# A nanobody against a Mycobacteriales Ig-like protein

The target was an Ig-like domain-containing protein from Mycobacteriales, or possibly one domain of it: MRSLTKLAGAAFVGITAATMSIVGAGTASAVDYPAPVPVDPAAFLQGDVAYFSTGAANCSITPAGVVGCDLPGGEYLTQIPFAPVVYDVAIDVPWFPAHPTFGIGGPRGRAGSTPLGGSLSYGGATCYIGFKGSLNCSSMGHSFTVWTPYMTLS

The starting binder was a 124-residue nanobody: QVQLQESGGGLVQTGGSLRLSCKASGRTSGVYAMAWSRQAPGKQREFVASIFWRGGFTYYSGSVKGRFTVSRDNAKETVYLQMNDLKPEDSAVYYCAALVPDGSRNPAETIAYWGRGTQVTVSS

A model of the two together, with the target as the first chain:
Amino acid sequence: MRSLTKLAGAAFVGITAATMSIVGAGTASAVDYPAPVPVDPAAFLQGDVAYFSTGAANCSITPAGVVGCDLPGGEYLTQIPFAPVVYDVAIDVPWFPAHPTFGIGGPRGRAGSTPLGGSLSYGGATCYIGFKGSLNCSSMGHSFTVWTPYMTLS
Amino acid sequence: QVQLQESGGGLVQTGGSLRLSCKASGRTSGVYAMAWSRQAPGKQREFVASIFWRGGFTYYSGSVKGRFTVSRDNAKETVYLQMNDLKPEDSAVYYCAALVPDGSRNPAETIAYWGRGTQVTVSS
């Protein structure tokens, strides 16, 4: 009668390349920055879970592509009225956007984990550091961006 | 472990309103969020709206934002979806879901419990 939804790993393959090139005389201007360099996920594994840290986040990626981060300094969600501050985020089911967990389920990362310096792909998820130091994670057709003191969700 | 019962679906004309209810029962102490999704024939189930137990945080898909409102009554363990300005593309089976952490994993994963759904049909 009741279904436990453990979604099979049908990852959405999203194209999130936003490149703008300057062509012709002066109508638009864009600066192309190099794509983050892929890193070897083995350097991040503790057991079968990849752990990494940034200046703002302590994160994990499971083999199932569940991405989660603890955000110990807090991040403002400007998409929500009055921009509430949250201290964690997860992508954990395909039908549900990236969302805070409010500490439910325990920590999402380990402080002092291997720093993320490029693009980490594991379990069908990808996390990378953008040009200006943002943390960008996607999995299951959903994403979040941490650019302290702000986070956006989708 | 969690049982969900939706109610309030039916037939309504374009521009009309409906209010859906979802009552949770069973082992509800672990639930931290409830959500509405919908599925039209031949389409994938899509997220509609959610409400979290902490802080009353709510989130809406772009297709329903401004027309639908999610709310809860914790004393009755009931979540509501007020649907206004209904359009034919809103026709679907609407499902209530409850999110519970799967503490058997580290980091924890999420278990979703689903109701049986309630049909909403919006006529032209």
């Amino acid at each position: 009668m009741r279904s436990l939804t453990k979604l099979a790993g049908a990852a959405f393959v999203g194209i999130t390349a936003a490149t703008m090139s300057i062509v012709g005389a002066g109508t638009a201007s864009a600066v192309d920055y190099p794509a983050p360099v892929p890193v070897d996920p083995a350097a991040f594994l503790q057991g079968d879970v990849a752990y990494f840290s940034t200046g703002a986040a302590n994160c994990s990626i499971t083999p199932a592509g569940v991405v989660g981060c603890d955000l110990p300094g807090g991040e403002y969600l400007t998409q929500i009225p009055f921009a509430p501050v949250v201290y964690d985020v997860a992508i954990d089911v395909p039908w549900f956007p990236a969302h805070p967990t409010f500490g439910i389920g325990g920590p999402r990362g380990r402080a002092g984990s291997t720093p993320l310096g490029g693009s980490l792909s594991y379990g069908g998820a990808t996390c990378y550091i953008g040009f200006k130091g943002s943390l960008n994670c996607s999995s299951m057709g959903h994403s979040f961006t941490v650019w302290t003191p702000y986070m956006t969700l989708s | 472990q969690v049982q969900l019962q939706e109610s309030g679906g039916g037939l309504v004309q374009t521009g009309g309103s409906l209010r859906l209810s979802c009552k949770a029962s069973g082992r509800t102490s672990g639930v931290y969020a409830m959500a509405w999704s919908r599925q039209a024939p031949g389409k994938q189930r899509e997220f509609v709206a959610s409400i979290f137990w902490r802080g009353g945080f709510t989130y809406y898909s772009g297709s329903v934002k401004g027309r639908f409102t999610v709310s809860r009554d914790n004393a009755k363990e009931t979540v509501y979806l007020q649907m206004n300005d209904l359009k034919p593309e809103d026709s679907a089976v609407y499902y209530c879901a409850a999110l519970v952490p799967d503490g058997s994993r580290n980091p924890a994963e999420t278990i979703a419990y689903w109701g049986r759904g309630t049909q909403v049909t919006v006529s032209s």

Residues are numbered sequentially along each chain, not by an antibody scheme. The site centered on a target loop bearing W95, F96, P97, H99, F102 and I104, which met all three CDRs and part of the nanobody's framework. CDR3 also reached strands carrying the target's V49, T62 and R108. The structures and binding effects described here, however believable, were computed rather than measured.

Every change below was made in the binder and compared with the best design up to that point, called the working design.

## CDR3 and the CDR2 surface

Let's talk about S50T+F57E+P107T. It was predicted to hurt binding badly, and no reliable complex emerged. Binder S50 had touched target F96, binder F57 had rested against target L77, I80, P100 and F102, and binder P107 had met target V49 and T62. A charged glutamate in the greasy surroundings of F57 was a plausible culprit, though the changes were not separated.

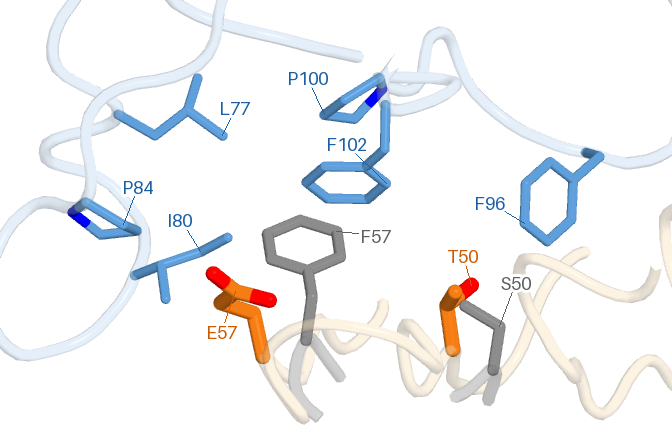
F57E and S50T near target I80, F96 and F102, with old side chains in gray, new ones in orange and target residues in blue. Here and below, any dashes link polar atoms that lie close in one sampled model; the description keeps to bonds found in a majority of the models.

Relative to the working design, A108S made an equivalent binder in the predictions. Like alanine, serine touched target G105 and hydrogen-bonded through its backbone to target R108. The added hydroxyl found no partner on the target, and the change was not kept.

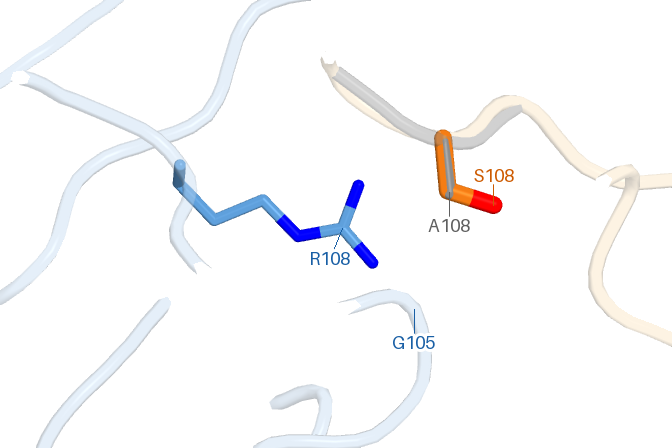
A108S beside target G105 and R108.

The A112L complex was computed to bind about as tightly as the working design. Alanine had touched target W95, whereas leucine met target V93 instead, and binder L99 also lost W95. This looked like an even trade of hydrophobic contacts, and alanine stayed.

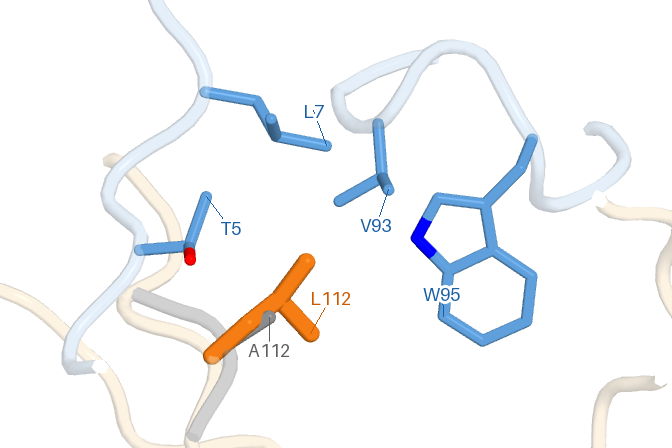
A112L near target V93 and W95.

Quick pass on P107F+A108P: it seemed to weaken predicted binding sharply. Phenylalanine retained the old proline's contacts with target V49 and T62. The new proline kept the backbone bond to target R108 but left target G105, while binder T110 lost target V93. Shifting a rigid proline along CDR3 may have strained the loop.

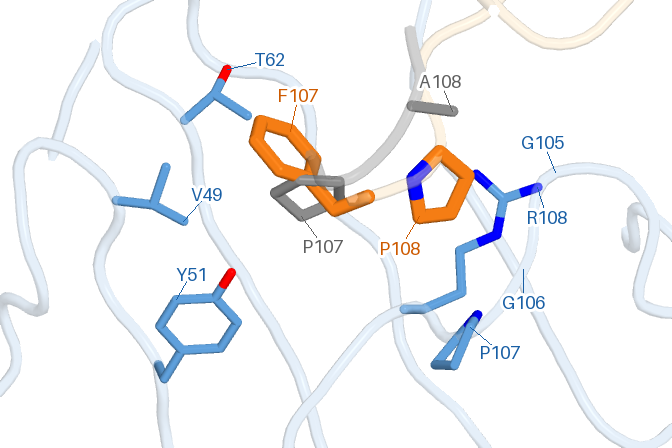
P107F+A108P near target V49, T62, G105 and R108.

Next, let's talk about R105E. It severely hurt predicted binding and left no dependable pose. Binder R105 had made no stable contact with the target, so the contacts did not explain this. The charge reversal may have disturbed the shape of CDR3 or its longer-range electrostatics. The starting sequence remained the working design.

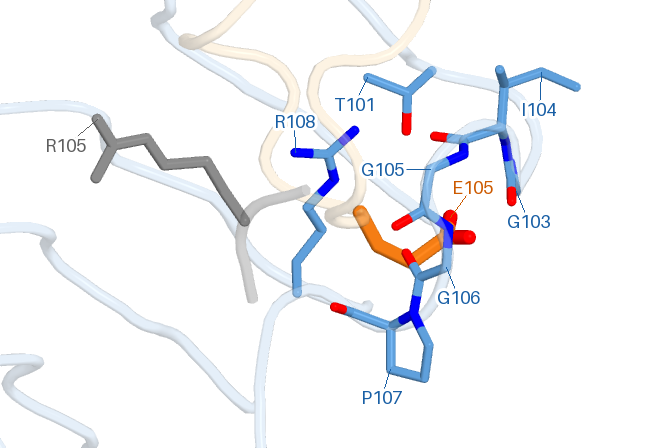
R105E laid onto the earlier pose, near target I104, G105 and R108.

## The target loop from V93 to I104

Compared with the working design, R54N+A112V made the nanobody a better predicted binder. Asparagine still touched target F102 but gave up arginine's hydrogen bond to that residue's backbone. Valine kept alanine's contact with target W95 and added target V93. A compact branched side chain may have bridged these neighbors where leucine had not, although neither change was tested alone. Both were carried forward.

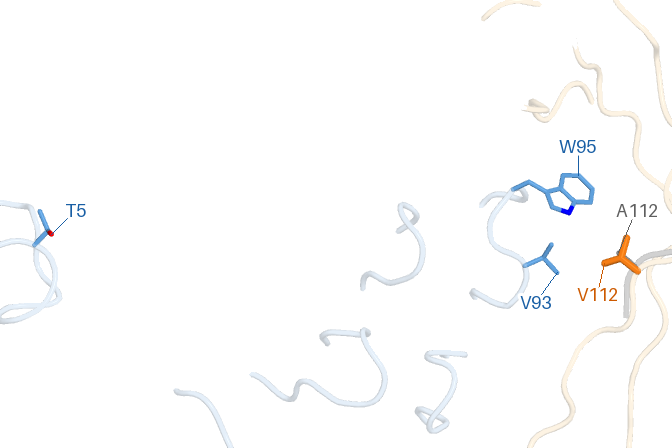
A112V beside target V93 and W95.

The complex with W53L+N54R+V112A was modelled as binding less tightly than the working design. Position 53 had no lasting target contact as either residue, and arginine at 54 met target I104 where asparagine had met F102. Alanine at 112 lost target V93 and only grazed W95. That thinner hydrophobic contact could have explained the decline, and the set was dropped.

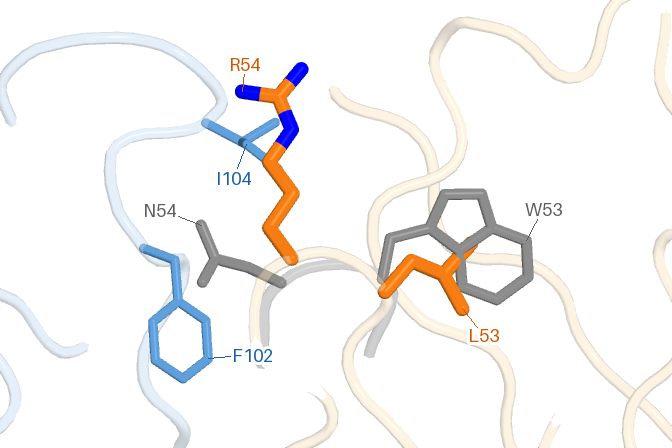
N54R and W53L near target F102 and I104.

A quick pass on Y32F: it appeared to help predicted binding. In the working design, this CDR1 tyrosine had touched only target I104, while phenylalanine also reached H99 and T101. Binder F52, F57 and P101 gained target P100, P84 and G105 respectively, though binder A108 lost G105. Removing the hydroxyl probably let the ring settle closer without burying a polar group. Y32F joined the working design.

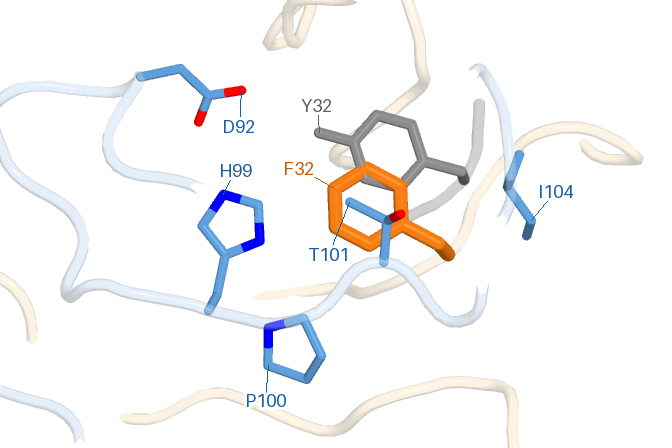
Y32F among target H99, T101 and I104.

Now let's talk about F32I+A97W. It hurt predicted binding. Isoleucine kept target T101 and I104 but lost H99. Tryptophan at 97 touched target F96 as well as alanine's old partner W95, but the pose shifted. Binder A35 lost both aromatics and binder S37 lost W95, despite gains elsewhere that included a salt bridge from binder R105 to target D48. The bulky ring may have crowded the target loop out of its seat, and neither change was kept.

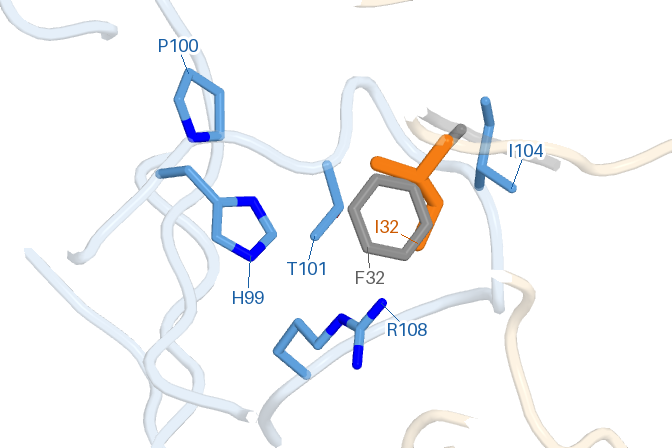
F32I near target H99, T101 and I104, with the old binder laid onto the new pose.

## Around target P97, F102 and R108

Against the working design, N54W+Y59M+N106D gave an equivalent predicted binder. Tryptophan touched target F102 as asparagine had, and methionine added target F96 to tyrosine's contact with P97. Binder N106 had only brushed target Y51 and R110, whereas aspartate formed a salt bridge with R110. Exposed salt bridges often barely repay the water they displace, which may be partly why the set brought no net gain. It was left out.

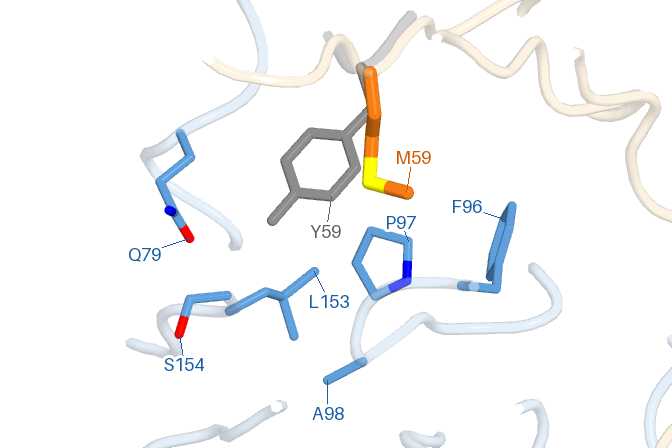
Y59M near target F96 and P97.

The N54K+Y59G+A108L complex was expected to bind far less tightly than the working design. Lysine scarcely reached asparagine's partner, target F102, and glycine gave up target P97. Leucine at 108 touched target T62 and R108 and kept the backbone bond to R108, but lost alanine's contact with target G106 and its main-chain bond to target P107. Both a stripped CDR2 surface and a crowded CDR3 could have contributed.

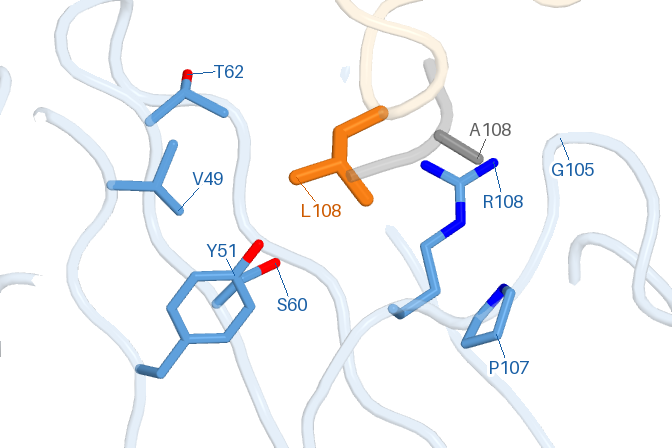
A108L near target T62, P107 and R108.

Quick pass on F57I+P101A+P107W: it seemed to hurt predicted binding greatly. Isoleucine kept target I80, P84 and F102 but lost A83, and alanine at 101 kept target I104 but lost G105. Binder P107 had sat against target V49, S60, T62 and R108; tryptophan retained only R108 and moved toward target V66 and P107. Binder A108 also lost target G106, suggesting that the large ring had displaced this stretch of CDR3. The working design stood.

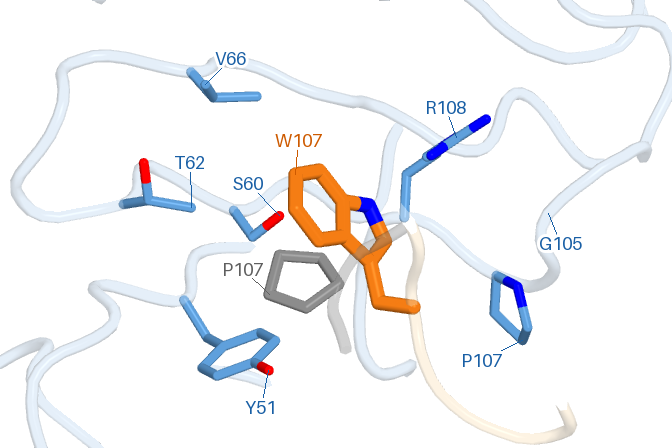
P107W near target S60, T62, V66 and R108.

Let's talk about W53L+N54R+P101A. It helped predicted binding. Position 53 again made no stable target contact, arginine added target I104 to asparagine's F102 contact, and alanine kept target I104 while losing G105. Further along CDR3, binder N106 gained hydrogen bonds to target Y51 and a contact with target P107. Meanwhile, binder P107 lost target T62, binder E109 lost target V66, and binder T110 lost a backbone bond to target D92.

Removing the proline may have let CDR3 resettle. W53L+N54R had fared worse alongside V112A, hinting that valine mattered, but position 101 and the Y32F background also differed. All three changes were carried forward.

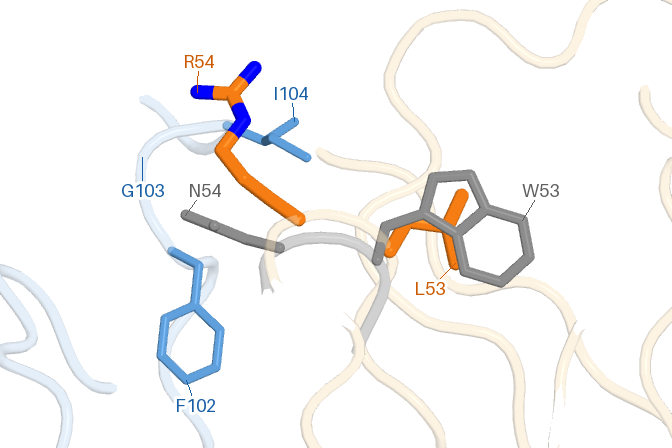
N54R and W53L beside target F102, G103 and I104.

Relative to the working design, S50F left the nanobody an equivalent binder by prediction. Serine had touched only target F96, while phenylalanine also reached P97 and H99, and binder W114 gained F96. However, binder A35, S37 and F47 all lost target W95. The gains and losses apparently cancelled, and serine stayed.

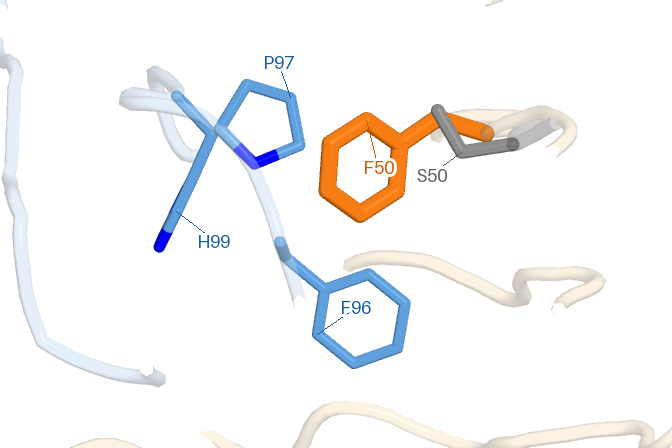
S50F against target F96, P97 and H99.

The complex with Y59I+A108F was computed to bind much less tightly than the working design. Isoleucine only skimmed target I80 and tyrosine's old partner P97. Phenylalanine at 108 met target T101, G105 and R108 but forfeited the backbone bonds to target P107 and R108. Binder N106 lost its bonds to target Y51, and binder F32 lost target I104. New contacts from binder F57 and P107 apparently could not compensate, and both changes were dropped.

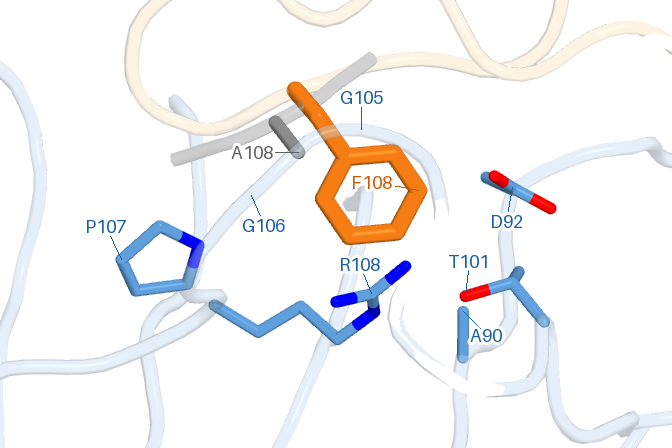
A108F near target T101, G105 and R108.

## What the target wants

The best design overall carried Y32F+W53L+P101A+A112V, with position 54 back at its original arginine. It was predicted to bind far better than the start, with a confidently modelled interface: QVQLQESGGGLVQTGGSLRLSCKASGRTSGVFAMAWSRQAPGKQREFVASIFLRGGFTYYSGSVKGRFTVSRDNAKETVYLQMNDLKPEDSAVYYCAALVADGSRNPAETIVYWGRGTQVTVSS

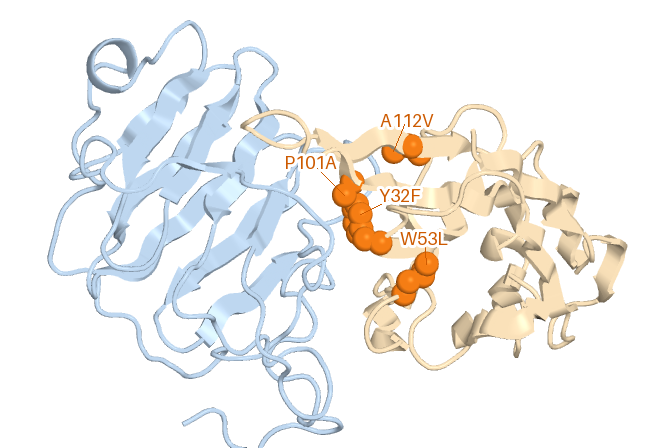
The final complex, with the target in pale blue, the binder in pale orange and side chains differing from the start as orange spheres.

The predictions favored a hydrophobic cradle for target W95 and F96, with small residues at binder positions 35, 37 and 97 set among F47, F52, L99 and W114. Added bulk at 50 or 97 came with lost contacts to W95. The clearest single gain was phenylalanine at 32, against target H99, T101 and I104. The best design also had F57 against target I80, P84 and F102, Y59 on target P97, and V112 on target V93, while position 54 appeared fairly tolerant.

Near target R108, the predictions favored a compact CDR3, with proline at binder 107, alanine or serine at 108, and N106 and T110 supplying hydrogen bonds. Every design that replaced binder P107, put a residue bulkier than serine at 108, or placed glycine or isoleucine at 59 did far worse, though always alongside other changes. The predictions also argued against glutamate at binder 105, a position that mattered even without a steady target contact.